Substitutions in a minibinder against terminase

The target was a terminase, or possibly one domain of it: MTAFDKKVNQIATRHRWNIEKQARAAVPCYIIAAPTYEDTGKIVAVLNRCKGLYHETLTPIHYESWAVKVYDAGQIAAYRERERQKAALVDAFYMALKANGGDQNAAKAAQREKAVQWNAVEVFNEIYA

The starting design was a minibinder of 63 residues: MPDSTARKVVERAIETLPREAGRPALTADQRAILYRALDDYIATGDAKVIVDAIEQVERQLRQ

Predicted starting complex, target first:
């Protein structure tokens, strides 16, 4: 059980929230059930006082009910940065592919140089693993 | 180029080209040009077909 898990469960126990861990998601998170929109506001107010947590409100339009999804702030930030790096490397590959008349090897070499420059070599290696 | 990377190049073009051109979205015909190029790439390994298709759509958007 991580420090994140302990923190969310302690808060949920104190406030009698019904929570569900989304362990199979790309970034582990909890869904905090909210019967009403007003309940989401109360949950958000508590979470805003907590260090190291990131949250977003789920609506019935996009989810089955009102809810608040909560992440470890560091984990979600790292995931979003890794996704940003992937997108940037795809863009770099295309620009190099275009500049080199479709030469994939030249484009990959140029992409790798950008990965080094951007400190994103781990993401580059994942693309070509 | 992995096929998944080629797909991501096409998906990013669908997202970014209309925004860069001040359009709400690509037309169905424009998306078809890009996905056909992706299929041709998957069949042949010739990445130039993707570049050519994206450049074609770019030209259409600037007309």
């Amino acid at each position: 059980m991580t420090a994140f898990d302990k923190k969310v469960n302690q808060i949920a126990t104190r406030h009698r929230w019904n929570i569900e861990k989304q362990a199979r998601a790309a970034v582990p998170c909890y869904i905090i059930a909210a019967p009403t929109y007003e309940d989401t506001g109360k949950i958000v107010a508590v979470l805003n006082r907590c260090k190291g947590l990131y949250h977003e409100t789920l609506t019935p339009i996009h989810y089955e009910s009102w809810a608040v999804k909560v992440y470890d702030a560091g984990q979600i930030a790292a995931y979003r940065e890794r996704e940003r790096q992937k997108a940037a490397l795809v863009d770099a590959f295309y620009m190099a592919l275009k500049a080199n008349g479709g030469d994939q090897n030249a484009a990959k070499a140029a992409q790798r140089e950008k990965a080094v420059q951007w400190n994103a070599v781990e993401v580059f290696n994942e693309i070509y693993a | 180029m992995p096929d998944s990377t080629a797909r991501k190049v096409v998906e990013r073009a669908i997202e970014t080209l209309p925004r860069e051109a001040g359009r709400p979205a690509l037309t169905a015909d424009q998306r078809a040009i890009l996905y056909r190029a992706l299929d041709d790439y998957i069949a042949t390994g010739d990445a130039k077909v993707i570049v050519d298709a994206i450049e074609q759509v770019e030209r259409q958007l600037r007309q």

The site was a largely helical surface where the target's Val90, Phe93, Tyr94, Leu97 and Tyr128 offered hydrophobic packing, with Asp91, Lys98 and Gln104 as polar partners. The binder met it with its N-terminal loop, its first and third helices, Tyr41 on the second helix and Gly45 in the following loop. All structures and binding outcomes here were computed predictions, not experimental measurements.

The first variant, R12D in the binder's first helix, ranked lower than the starting design. Arg12 had lain against the target's Ala87 and Val90 and formed a salt bridge with Asp91. The variant could not be placed reliably, but a short, negative side chain would probably be repelled by that same Asp91.

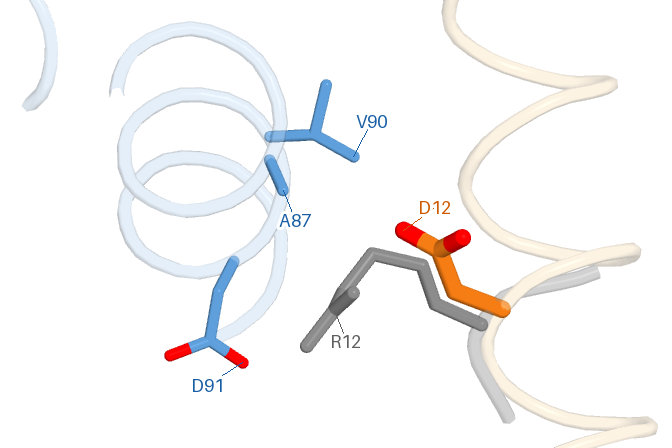
R12D beside the target's Ala87, Val90 and Asp91, with the old side chain in gray, the new one in orange and target residues in blue. The close-ups each come from a single predicted structure, whose polar contacts are dashed; only those that persist from model to model count as bonds in the text.

A47T, in the third helix, was strongly disfavored by the calculation. The binder's Ala47 had rested against the target's Leu97 and Gln104. No dependable pose emerged for threonine, whose polar side chain branches close to the backbone and may suit this helical position poorly.

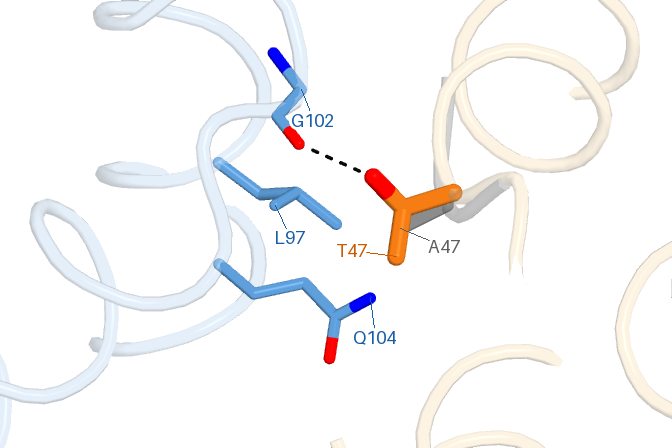
A47T with the target's Leu97, Gly102 and Gln104.

K8L, in the first helix, improved predicted binding and became the running best. Lysine had touched the target's Val90, while leucine reached Lys86 as well, plausibly offering both a better nonpolar surface. Elsewhere, the binder's Thr5 and Val9 picked up contacts with the target's Tyr128 and Phe93, respectively, although its Glu58 lost a salt bridge to the target's Lys98.

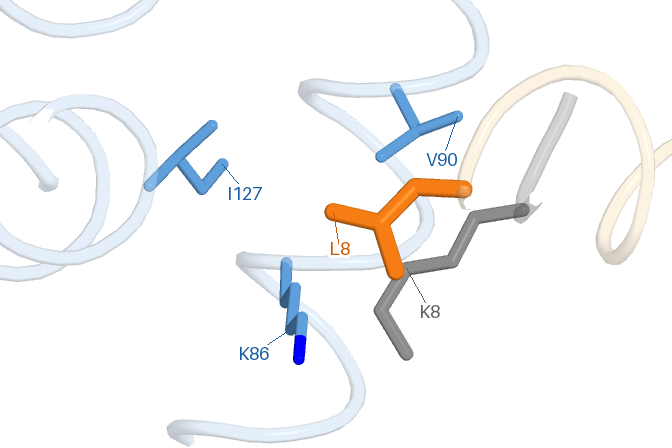
K8L near the target's Lys86, Val90 and Ile127.

With Leu8 in place, R12V ranked far lower. The model gave no trustworthy arrangement for the complex, but valine has neither the reach nor the charge to reproduce arginine's salt bridge with the target's Asp91, which may account for the loss.

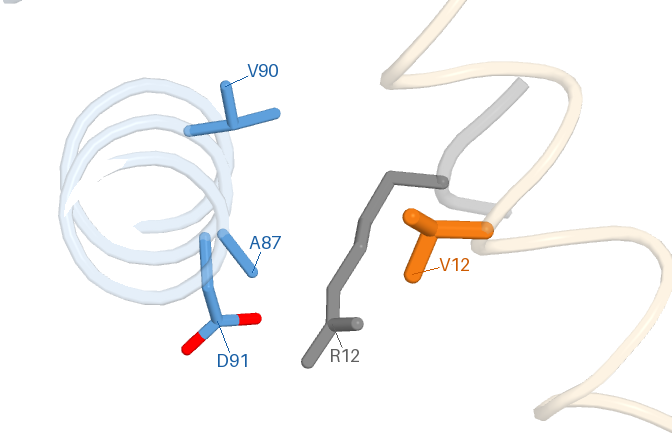
R12V alongside the target's Ala87, Val90 and Asp91.

P2L+E20A was predicted to bind more tightly, and both substitutions joined K8L in the running best. In the binder's N-terminal loop, Pro2 had touched the target's Tyr128, and Leu2 touched Gln104 too. Position 20, in the first helix, made no lasting contact as either residue. Leucine's flexibility or alanine's preference for helices could have helped, but neither was tested alone.

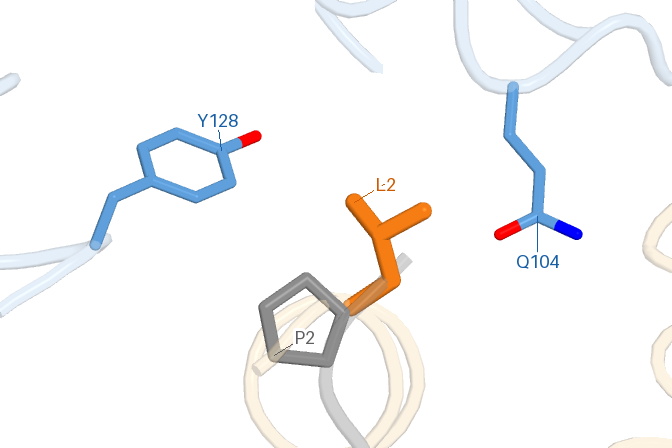
P2L with the target's Gln104 and Tyr128.

For M1V+R12L, predicted binding was sharply reduced. The binder's Val1 settled against the target's Tyr128, which Met1 had only grazed. Leu12 kept arginine's packing against the target's Ala87, Val90 and Asp91 but lacked the salt bridge. The missing charge is a likely cause, though the two substitutions cannot be separated.

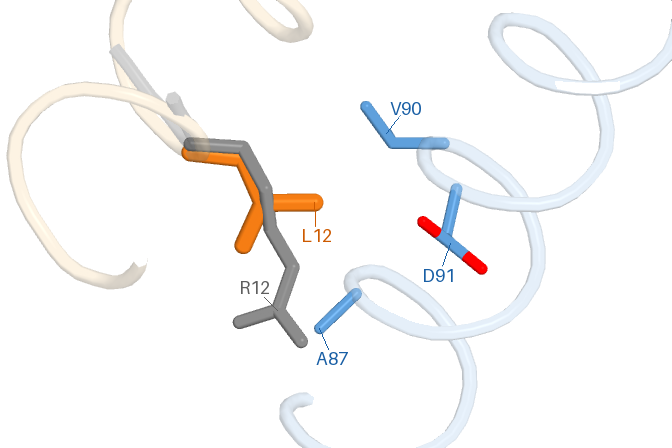
R12L, from M1V+R12L, beside the target's Ala87, Val90 and Asp91.

V51F, in the third helix, ranked far below the running best. The binder's Val51 had nestled among the target's Tyr94, Leu97 and Lys98. A phenyl ring may simply be too large for that space, although the variant gave no reliable structure in which to check.

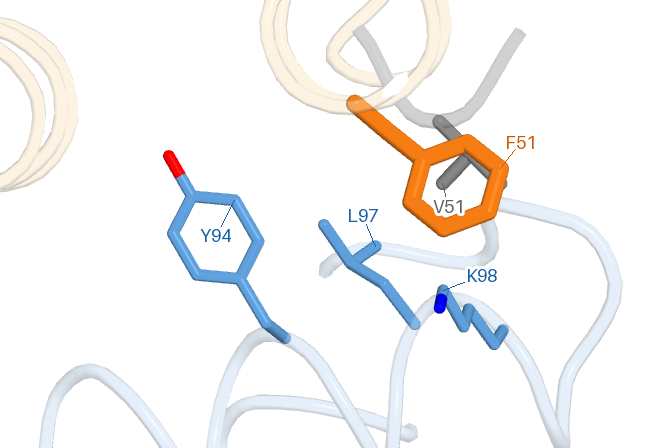
V51F among the target's Tyr94, Leu97 and Lys98.

R12L+E55A was strongly disfavored by the calculation. The pair removed the binder's salt bridge to the target's Asp91, along with a third-helix glutamate that had only brushed the target's Tyr94 and Lys98. The binder's placement became uncertain. Losing Arg12 would fit the earlier results, but E55A may have contributed.

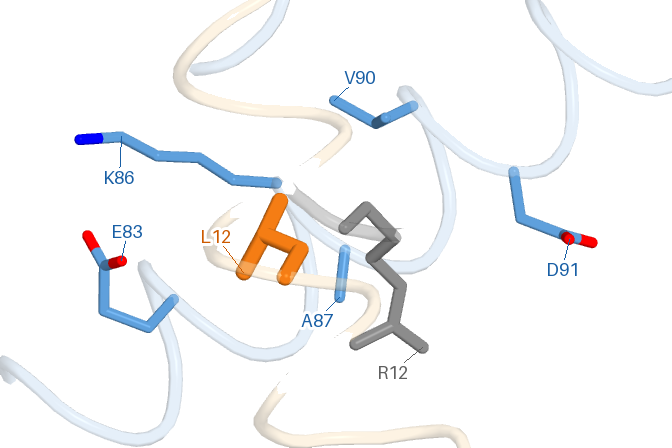
R12L, from R12L+E55A, with the target's Glu83, Lys86, Ala87, Val90 and Asp91.

I54L, in the third helix, was predicted to bind much more weakly. The binder's Ile54 had leaned on the target's Tyr94, and the leucine variant found no convincing pose. Because the two side chains match in size and differ in branching, shape seems to matter here beyond hydrophobicity.

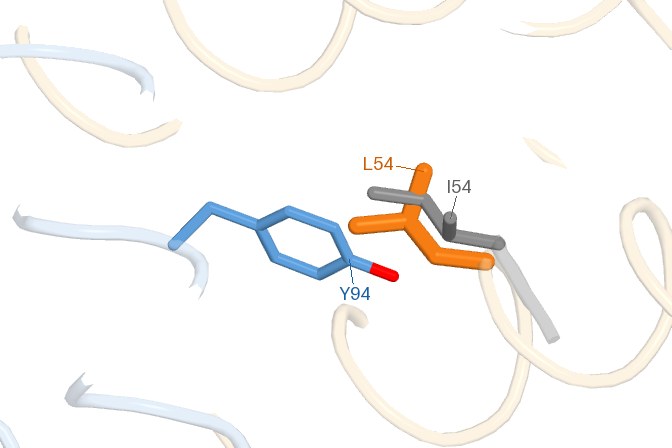
I54L next to the target's Tyr94.

T5L, in the first helix, ranked higher and was carried forward. Threonine and leucine both lay against the target's Phe93 and Tyr128, so the position gained no new partner. A larger, wholly nonpolar side chain probably suited those aromatic rings better. The improvement came even as the binder's Arg12 lost contact with the target's Ala87.

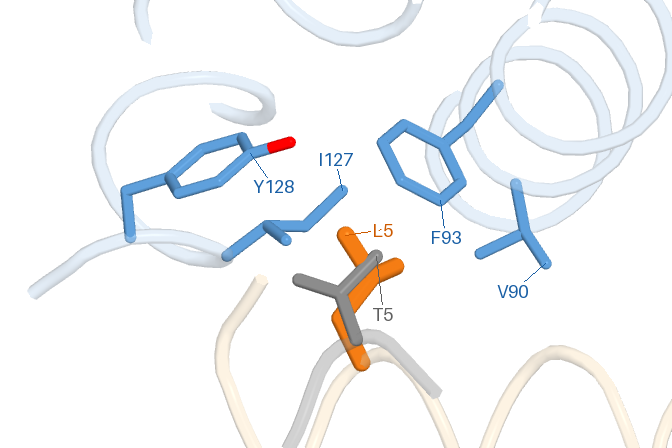
T5L with the target's Val90, Phe93, Ile127 and Tyr128.

E55Q left predicted binding essentially unchanged and was not kept. In the running best, the binder's Glu55 formed a salt bridge with the target's Lys98, whereas glutamine only skimmed that lysine and Tyr94. This bridge apparently added little, as is common for charge pairs exposed to water.

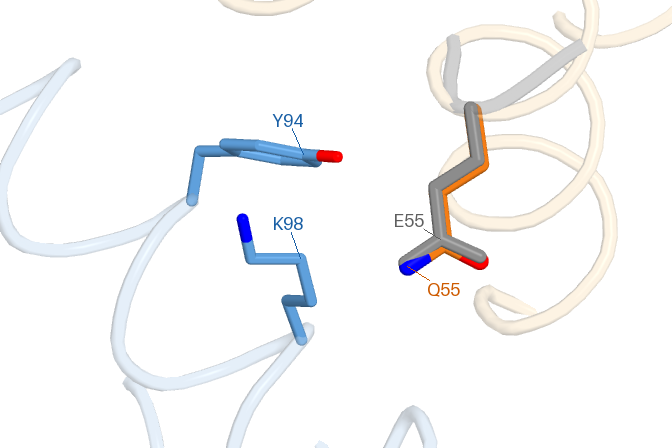
E55Q near the target's Tyr94 and Lys98.

K48N, in the third helix, ranked about level with the running best, which stayed as it was. Lysine had scarcely reached the target's loop at Gly101 and Gly102, while asparagine made a hydrogen bond to the Gly101 backbone. The binder's Val9 and Arg12 gained some packing and its Glu55 lost the salt bridge, with no evident net benefit.

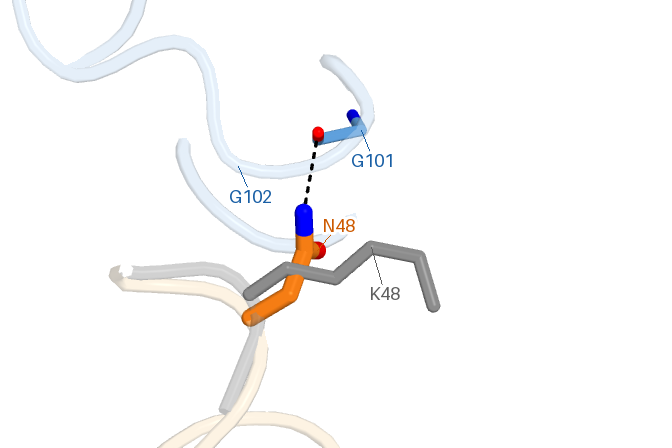
K48N beside the target's Gly101 and Gly102.

With A47F, predicted binding was reduced. Phenylalanine kept alanine's contacts with the target's Leu97 and Gln104 and added Phe93. However, the binder's Met1 lost its packing against the target's Phe93 and Gln104, together with its backbone hydrogen bond to Gln104. The ring may have won its new contact by crowding out the binder's own N-terminus.

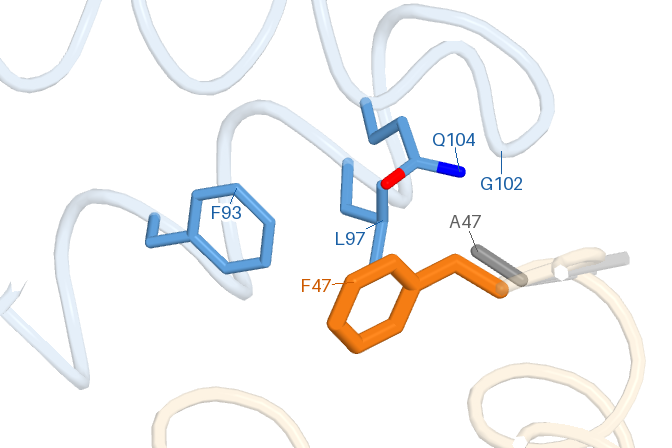
A47F among the target's Phe93, Leu97, Gly102 and Gln104.

R12Y was disfavored by the calculation. Tyrosine still touched the target's Val90 but no longer engaged Asp91, suggesting that a large neutral side chain could not stand in for arginine's charged tip.

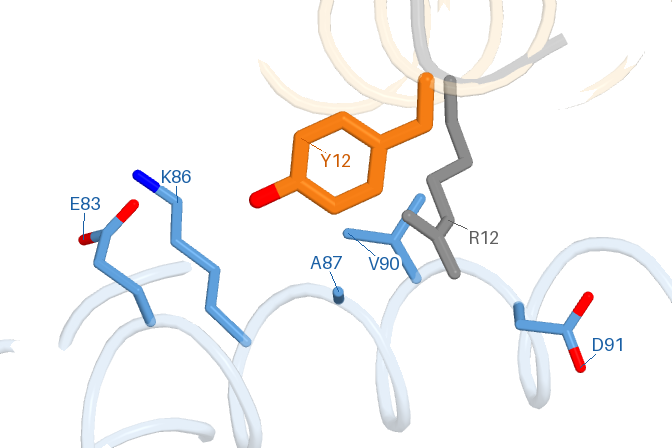
R12Y with the target's Glu83, Lys86, Ala87, Val90 and Asp91.

E55K ranked far lower. The new lysine still lay against the target's Lys98, but the salt bridge had given way to a pair of positive charges. The binder's Tyr41 also lost its hydrogen bond to the target's Gln104. Since neutral glutamine had been tolerated here, repulsion is a likelier explanation than loss of the bridge alone.

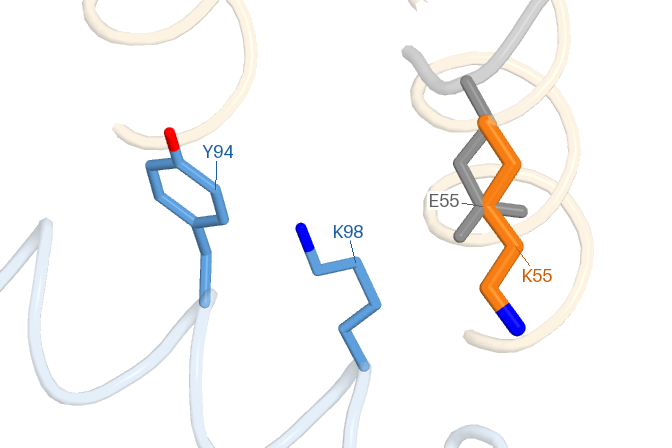
E55K alongside the target's Tyr94 and Lys98.

With E58N, in the third helix, predicted binding was about the same, and the substitution was left behind. By then the binder's Glu58 made only glancing contact with the target's Lys98, so there was probably little to lose. Asparagine had no consistent partner, while the binder's Glu55 gained a hydrogen bond to the target's Tyr94.

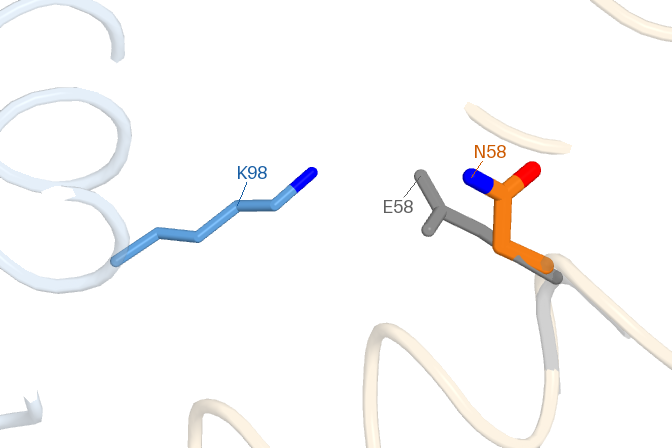
E58N near the target's Lys98.

R12K was predicted to bind more weakly. Lysine preserved the positive charge and touched the target's Ala87 and Val90, yet made no salt bridge to Asp91. Arginine's longer reach and broad guanidinium group seem to matter as well as its charge.

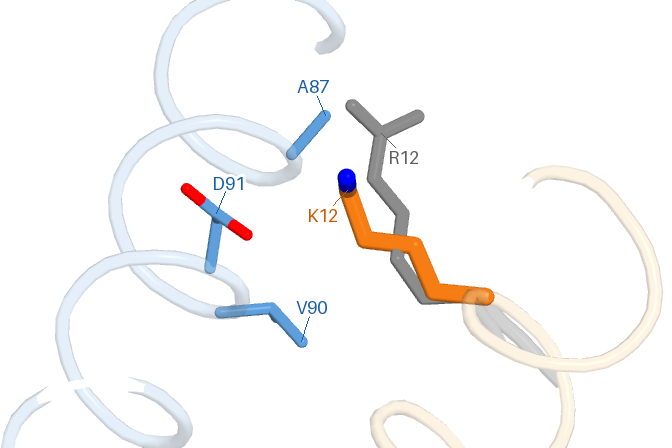
R12K beside the target's Ala87, Val90 and Asp91.

The best design overall carried P2L+T5L+K8L+E20A, ranked far higher than the start and had a confidently predicted interface. Its sequence was: MLDSLARLVVERAIETLPRAAGRPALTADQRAILYRALDDYIATGDAKVIVDAIEQVERQLRQ

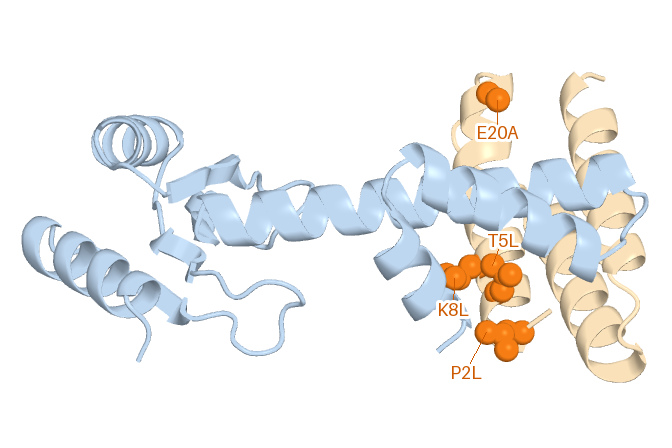
The final complex, with the target in pale blue, the binder in pale orange and the side chains that differ from the start as orange spheres.

Against this target, the predictions favored hydrophobic side chains early in the binder's first helix: Leu5 against the target's Phe93 and Tyr128, and Leu8 against its Lys86 and Val90. The binder's Leu2 also met the target's Tyr128, though it was tested only together with Ala20. At binder position 12, arginine paired with the target's Asp91 outranked every replacement tried, including lysine.

On the binder's third helix, the calculation preferred the original shapes: small Ala47 against the target's Leu97 and Gln104, compact Val51 against its Leu97 and Lys98, and branched Ile54 against its Tyr94. The binder's Tyr41 and the backbones of its Met1 and Gly45 completed the modelled interface with hydrogen bonds to the target's Gln104. Binder positions 48, 55 and 58 each tolerated a neutral polar residue. The predictions argued against giving up Arg12, enlarging Ala47 or Val51, altering the branching of Ile54, or placing a positive charge at position 55, opposite the target's Lys98.